A nanobody against a RelE/ParE family toxin

The starting design is a nanobody that lies across a helix and the N-terminal strand of its target, a bacterial RelE/ParE family toxin from a type II toxin-antitoxin system. All structures and outcomes here come from computation, not from measured binding.

Target: MKPVHFVGSSREDLRELPESVQETSGFQLFKVQQGKEPDDWKPMPTVGAGVQEIRVREASGAYRVFYVAKFQEAVYVLHVFEKRSQKTA

Starting nanobody, numbered sequentially along the chain: QVQLVESGGRLVQTGGSLRLSCAASGDISDVFFMGWFRQAPGKEREFVAAISMRSGTTYYADSVAGRFTISRDNAKNTVALQMNSLKPEDTAIYYCAAATWLSKNPFRIYWGQGTQVTVSS

Predicted structure:
Amino acid sequence: MKPVHFVGSSREDLRELPESVQETSGFQLFKVQQGKEPDDWKPMPTVGAGVQEIRVREASGAYRVFYVAKFQEAVYVLHVFEKRSQKTA
Amino acid sequence: QVQLVESGGRLVQTGGSLRLSCAASGDISDVFFMGWFRQAPGKEREFVAAISMRSGTTYYADSVAGRFTISRDNAKNTVALQMNSLKPEDTAIYYCAAATWLSKNPFRIYWGQGTQVTVSS
């Protein structure tokens, strides 16, 4: 089973999110380590070849984990963030 | 290190029920999830169920959802898998697993020895 490697600030970004988001994201990455798809994901070809996004939605917000799993040595987590509305009411 | 000991696997009839148990010992402070995987002859090991040791949130494979229930006892560091409405397709070696956080390799998994579940028609 491939390890998970966090690139750039992605590990610290994940650790700053609510613990429930960390747990959900961790479980989805665990599925990816098994060669399975996350429960809610989509490809992100505009970000890069083989880049995919895990989508986590909770009462606290909507969150995204960008990753690449095509490499045999590891799953790489590239970016972690909360998706926020930019519109002013 | 984490040691896992499974129990409860046996032969049961289709439609029957069975409860598996797994006890964790050793350096368990970093265990984040505990759960169950299974492996049928000639197939890859597949996820069955998991539970967060912090929150109690549960996760199930689609093939077992509604039939299996995972539970935990944090005081004893054990998890149990209640398996109802068993089918011949559930025949497999069931492995307990524990997943930890580590700074260099955050999703390390420890495995038990496995317990055989056989569902006859």
């Amino acid at each position: 089973m491939k390890p998970v490697h966090f690139v750039g600030s992605s590990r610290e970004d994940l650790r700053e999110l609510p613990e429930s988001v960390q747990e959900t994201s961790g479980f989805q990455l665990f599925k990816v380590q098994q060669g399975k798809e996350p429960d809610d994901w989509k490809p992100m070809p505009t970000v890069g070849a083989g880049v995919q996004e895990i989508r986590v939605r909770e009462a606290s917000g909507a969150y995204r984990v960008f990753y690449v799993a095509k490499f045999q040595e590891a799953v790489y987590v590239l970016h972690v963030f909360e998706k926020r509305s930019q519109k002013t009411a | 290190q984490v040691q896992l000991v499974e129990s409860g696997g046996r032969l049961v009839q289709t439609g029957g029920s069975l409860r598996l148990s797994c006890a964790a010992s050793g350096d368990i402070s970093d265990v984040f999830f505990m759960g169950w995987f299974r492996q049928a002859p000639g197939k890859e090991r597949e996820f069955v169920a998991a539970i967060s040791m912090r929150s109690g949130t549960t996760y199930y494979a689609d093939s077992v959802a509604g039939r299996f229930t995972i539970s935990r006892d944090n005081a004893k560091n054990t998890v149990a898998l209640q398996m109802n409405s068993l089918k011949p397709e559930d025949t497999a070696i069931y492995y307990c697993a524990a997943a930890t956080w580590l700074s260099k390799n955050p999703f390390r998994i420890y495995w038990g020895q496995g317990t055989q579940v056989t569902v006859s028609s």

CDR2 makes polar contacts with the target's Glu19 and Glu23. The nanobody's Phe33, Phe47 and Tyr59 gather around the target's Phe27, while framework Phe37 and CDR3 Ile109 cover the target's Phe30. CDR3 also reaches the strand at the target's Val4.

The first mutant has tyrosine in place of Pro106, a CDR3 residue that grazes the target's Val4. Predicted affinity is lower. No reliable pose emerges, so contacts cannot explain the loss.

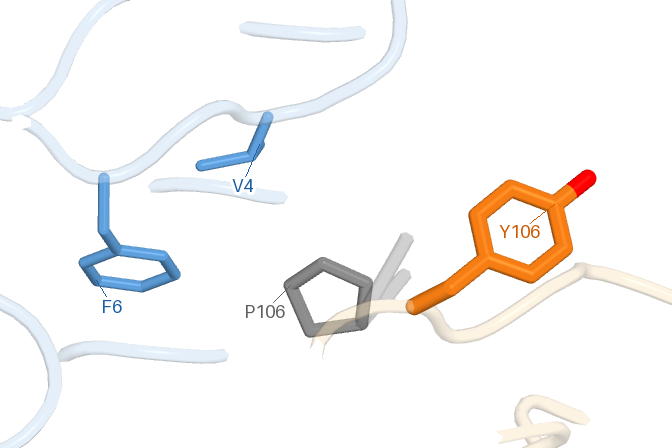
Tyrosine in place of Pro106, overlaid on the earlier pose near the target's Val4 and Phe6, with the old side chain gray, the new one orange and target residues blue. Only one of the repeated predictions is pictured each time, with dashes for its possible hydrogen bonds; the discussion ignores those that don't recur across predictions.

Another CDR3 mutant combines tyrosine in place of Asn105, serine in place of Pro106 and tyrosine in place of Phe107. The first two originally brush the target's Val4, and Phe107 rests against Val4 and Gln33. Computed binding goes down. The pose is uncertain, and no single mutation can be blamed.

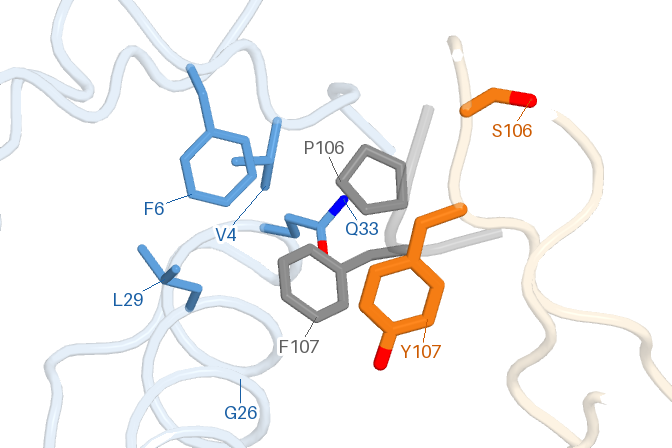
Ser106 and Tyr107 overlaid on the earlier pose, near the target's Val4, Phe6 and Gln33.

Arginine in place of Phe107 changes that contact with the target's Val4 and Gln33 on its own. Predicted binding is about the same, and phenylalanine stays. The arginine pairs backbones with the target's Val4 and hydrogen-bonds to the backbone of Gly26, perhaps making up for the missing ring.

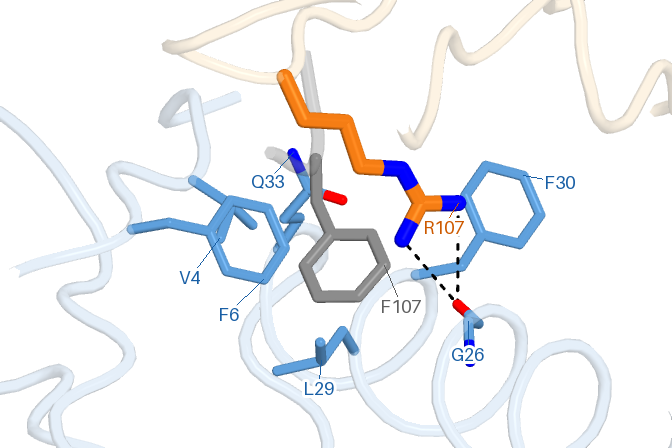
Arginine in place of Phe107 near the target's Val4 and Gly26, with the old nanobody overlaid on the new pose.

Leucine in place of Phe107 puts an aliphatic side chain at the same spot. This is a predicted gain and becomes the best design so far. Leu107 lies against the target's Phe6, and its backbone bonds to Val4 and Gln33. The nanobody's Ala99 and Asn105 also gain contact with the target's Phe30 and Phe6, respectively. A smaller hydrophobic residue may let the loop settle between strand and helix.

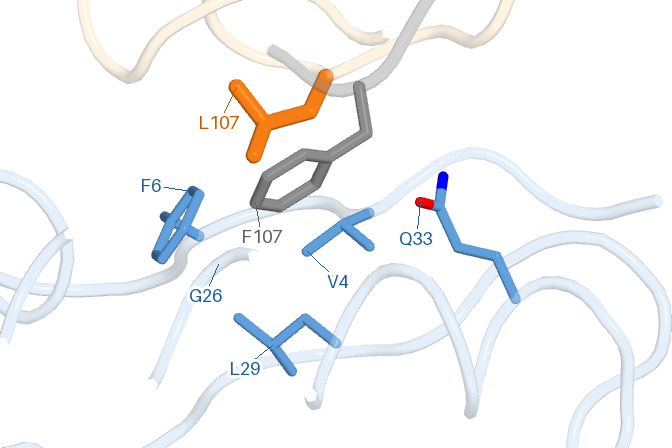
Leucine in place of Phe107, among the target's Val4, Phe6 and Gln33.

In CDR2, phenylalanine in place of Ser52 removes a hydroxyl that hydrogen-bonds to the target's Glu23. The mutation is predicted to be harmful. There is no dependable pose, but a bulky ring plausibly suits this polar spot poorly.

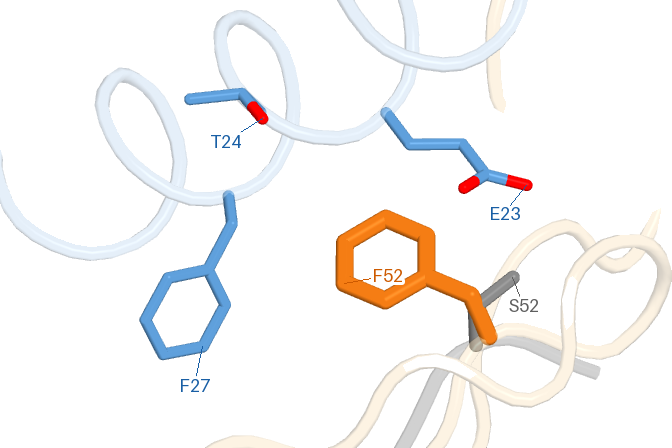
Phenylalanine in place of Ser52, near the target's Glu23 and Phe27.

Arginine in place of Ser55 changes another CDR2 hydrogen-bond partner of the target's Glu23. Computed binding goes up, and the mutation is kept. Arg55 forms a salt bridge with Glu23 and stretches along the target's Glu19 and Ser20. Its length and positive charge probably suit this acidic patch.

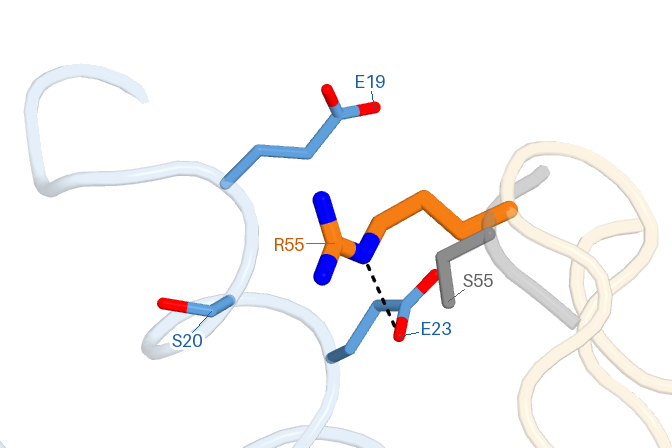
Arginine in place of Ser55, beside the target's Glu19, Ser20 and Glu23.

The next mutant has glycine in place of Tyr59, serine in place of Asn105 and valine in place of Pro106. On the target, the tyrosine covers Phe27, the asparagine now contacts Phe6 and Arg11, and the proline touches Pro3 and His5. The result is a large predicted loss, with no trustworthy pose. Uncovering Phe27 may contribute, but the mutations cannot be separated.

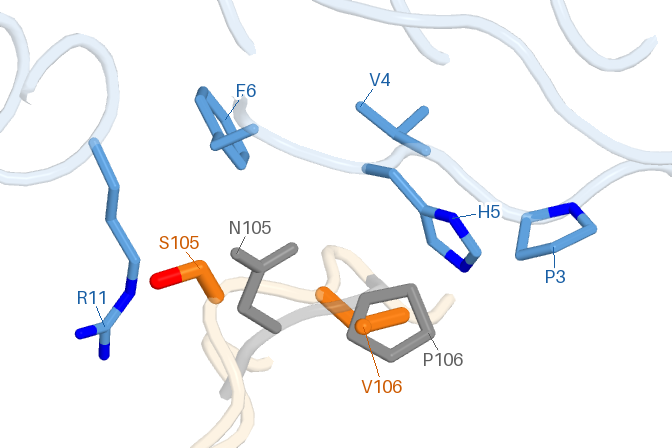
Ser105 and Val106 near the target's Pro3, His5, Phe6 and Arg11.

A CDR2 mutant brings tyrosine in place of Arg54, proline in place of Thr57 and histidine in place of Tyr59. The originals make, respectively, a salt bridge to the target's Glu19, a hydrogen bond to Glu23 and contact with Phe27. Together the mutations are predicted to diminish binding. Tyr54 hydrogen-bonds to Glu19, Pro57 only leans on Glu23, and His59 still meets Phe27. Giving up a charge and a hydroxyl at the acidic patch is a possible cause.

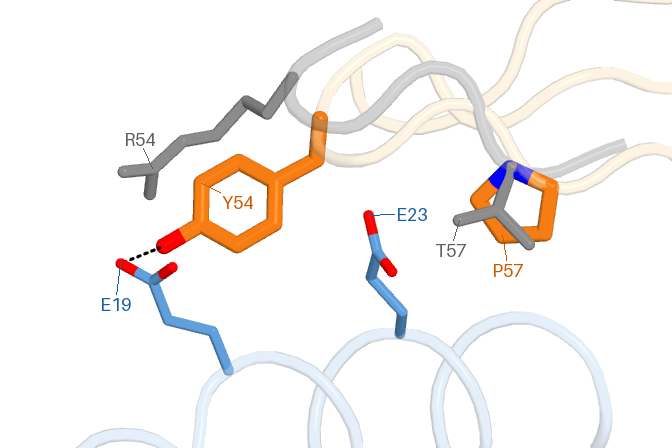
Tyr54 and Pro57 beside the target's Glu19 and Glu23.

Aspartate in place of Ser52, histidine in place of Arg54 and leucine in place of Ile109 come together. The old CDR2 pair binds the target's Glu23 and Glu19, while the isoleucine sits on its Phe30 and Gln33. Predicted affinity is much lower. The pose is unresolved, though making CDR2 more negative opposite two glutamates could be costly.

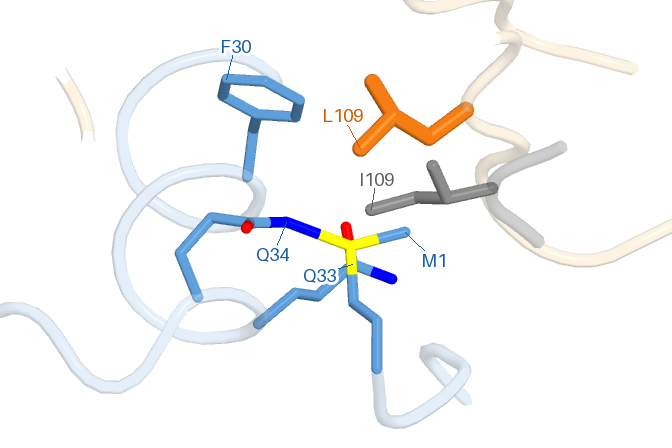
Leucine in place of Ile109, near the target's Phe30 and Gln33.

Back in CDR3, a mutant carries glutamine in place of Ala99, threonine in place of Pro106 and tyrosine in place of Arg108. On the target, the alanine touches Phe30, the proline meets Pro3 and His5, and the arginine skims Pro3. The combination is predicted to boost binding, and all three are carried forward. Gln99 retains the Phe30 contact and hydrogen-bonds to the target's Gln33 and Gly26 backbone. Thr106 hydrogen-bonds to His5, and Tyr108 rests on Pro3. The loop also rearranges: the nanobody's Asn105 pairs backbones with the target's Phe6, and Lys104 replaces Leu102 in bonding to the target's Arg11. The added hydrogen bonds may help, but credit belongs to the set.

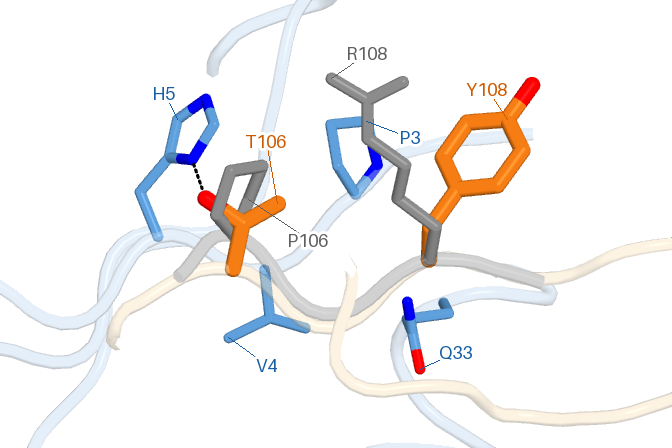
Thr106 and Tyr108 along the target's Pro3, Val4 and His5.

The next mutant has asparagine in place of Phe32, aspartate in place of Ser52 and leucine in place of Tyr59. The CDR1 phenylalanine lies on the target's Glu23 and Gly26, the serine bonds to Glu23, and the tyrosine covers Phe27. Computed binding goes down sharply. Asn32 makes no lasting contact, and Asp52 brings a like charge close to Glu23. Leu59 still reaches Phe27, but the nanobody's Phe47 no longer does. Repulsion and lost packing probably both matter.

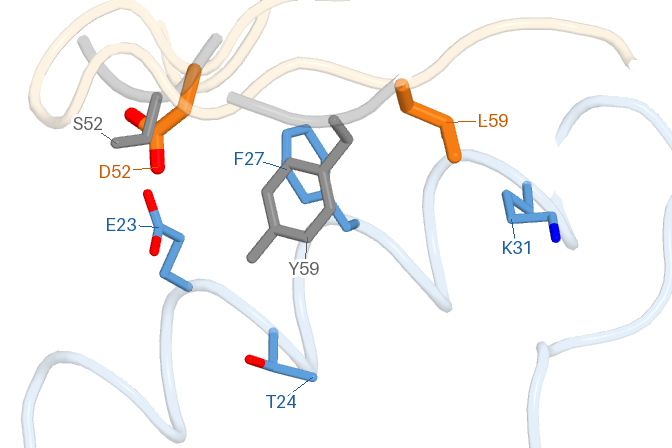
Asp52 and Leu59 near the target's Glu23, Phe27 and Lys31.

Aspartate in place of Lys104, arginine in place of Leu107 and valine in place of Ile109 follow. The lysine's backbone bonds to the target's Arg11, the leucine contacts Val4, Phe6 and Gln33, and the isoleucine touches Met1, Phe30 and Gln33. A large predicted loss results. Asp104 scarcely reaches Arg11, both Arg107 and Val109 lose Gln33, and the nanobody's Gln99 loses its bond to the target's Gly26. CDR3 may sit less well against the helix, consistent with leucine's earlier advantage over arginine.

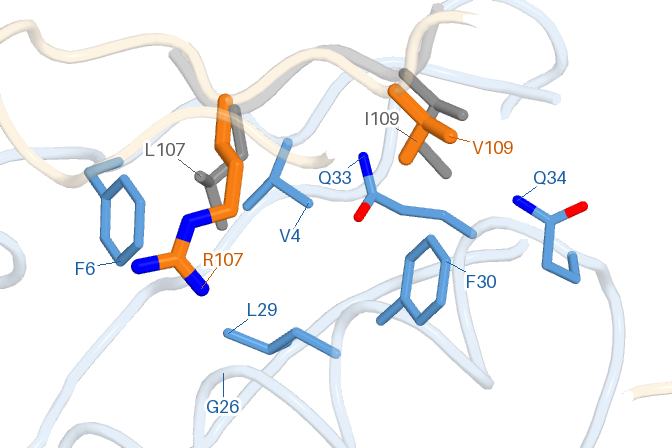
Arg107 and Val109 among the target's Val4, Phe6, Phe30 and Gln33.

Another mutant joins aspartate in place of Arg55, valine in place of Tyr59 and isoleucine in place of Asn105. These positions supply the salt bridge to the target's Glu23, packing on Phe27 and backbone pairing with Phe6. Predicted affinity is far lower. The latter two contacts survive, but Asp55 sits near the target's Glu19 and Glu23, and the nanobody's Arg54 loses its salt bridge. Charge reversal is the likeliest explanation, though it is not isolated.

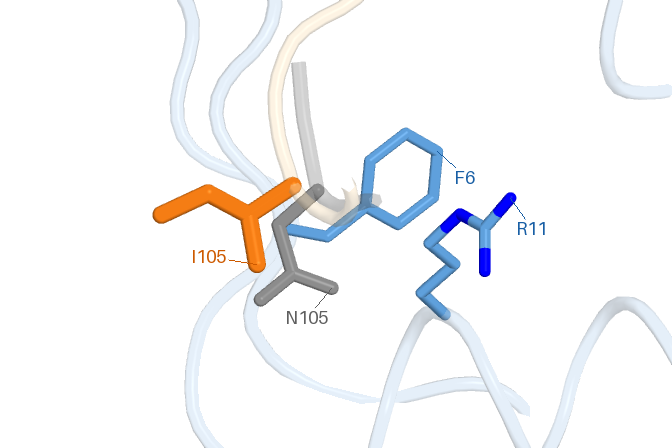
Isoleucine in place of Asn105, near the target's Phe6 and Arg11.

Arginine in place of Asn105 alone alters the residue paired with the backbone of the target's Phe6. It is predicted to be harmless but no improvement, so asparagine stays. The pairing persists, and the arginine adds a salt bridge to the target's Glu12 and bonds to the backbone of Phe6 and Gly8. These contacts do not explain the unchanged outcome.

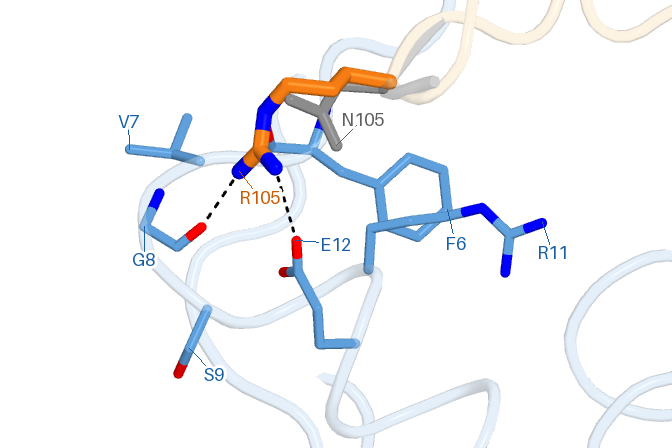
Arginine in place of Asn105, near the target's Phe6, Gly8 and Glu12.

In CDR1, histidine in place of Phe33 changes a ring that lies against the target's Glu23, Gly26, Phe27 and Phe30. The mutation is predicted to be helpful and joins the best design so far. His33 preserves that packing and adds a hydrogen bond to the backbone of Glu23, which likely accounts for the gain.

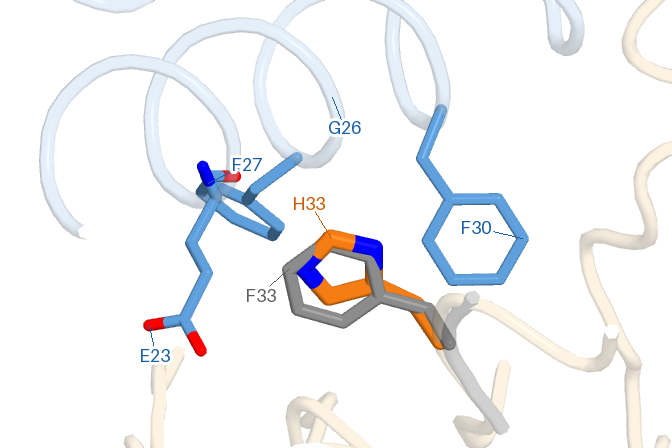
Histidine in place of Phe33, against the target's Glu23, Gly26, Phe27 and Phe30.

Aspartate in place of Lys104, whose backbone bonds to the target's Arg11, now comes alone. Computed binding is essentially unchanged, and lysine stays. Asp104 has no persistent target contact, while the nanobody's Asn105 picks up contact with Arg11. This suggests that the earlier loss involving Asp104 owes more to the mutations at 107 and 109.

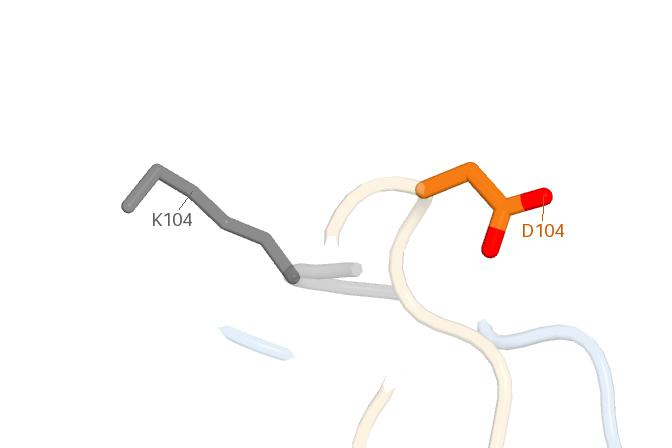
Aspartate in place of Lys104, with the old nanobody overlaid on the new pose.

The best design overall carries His33, Arg55, Gln99, Thr106, Leu107 and Tyr108. Its interface is modelled with confidence, and its predicted binding is far better than that of the starting design.

Final nanobody: QVQLVESGGRLVQTGGSLRLSCAASGDISDVFHMGWFRQAPGKEREFVAAISMRRGTTYYADSVAGRFTISRDNAKNTVALQMNSLKPEDTAIYYCAAQTWLSKNTLYIYWGQGTQVTVSS

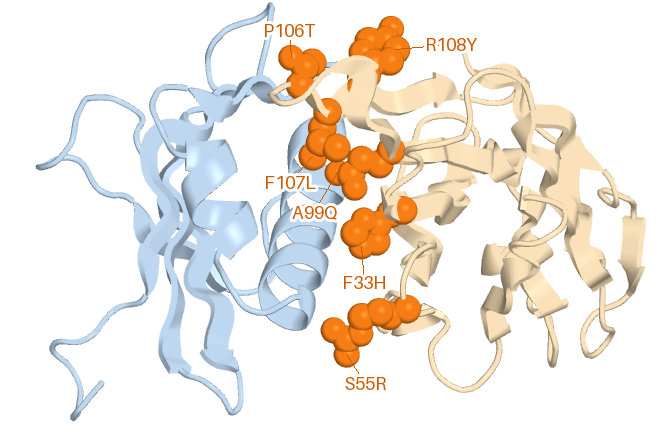
The final complex, with the target pale blue, the nanobody pale orange and side chains that differ from the start as orange spheres.

Opposite the target's Glu19 and Glu23, the predictions favor arginine at nanobody position 55, a small hydroxyl at 52 and a hydrogen-bonding ring at 33. Around the target's Phe27 and Phe30, they support keeping the nanobody's hydrophobic cover of Phe37, Phe47, Tyr59 and Ile109, although none is tested alone. Along the target's strand, they favor CDR3 backbone pairing with Val4 and Phe6, leucine at 107, and Gln99, Thr106 and Tyr108 as a group. Nanobody positions 104 and 105 each tolerate a change in charge. The predictions argue against phenylalanine at 52, tyrosine at 106 and, on the evidence of combined mutants, acidic CDR2 residues facing the target's glutamates.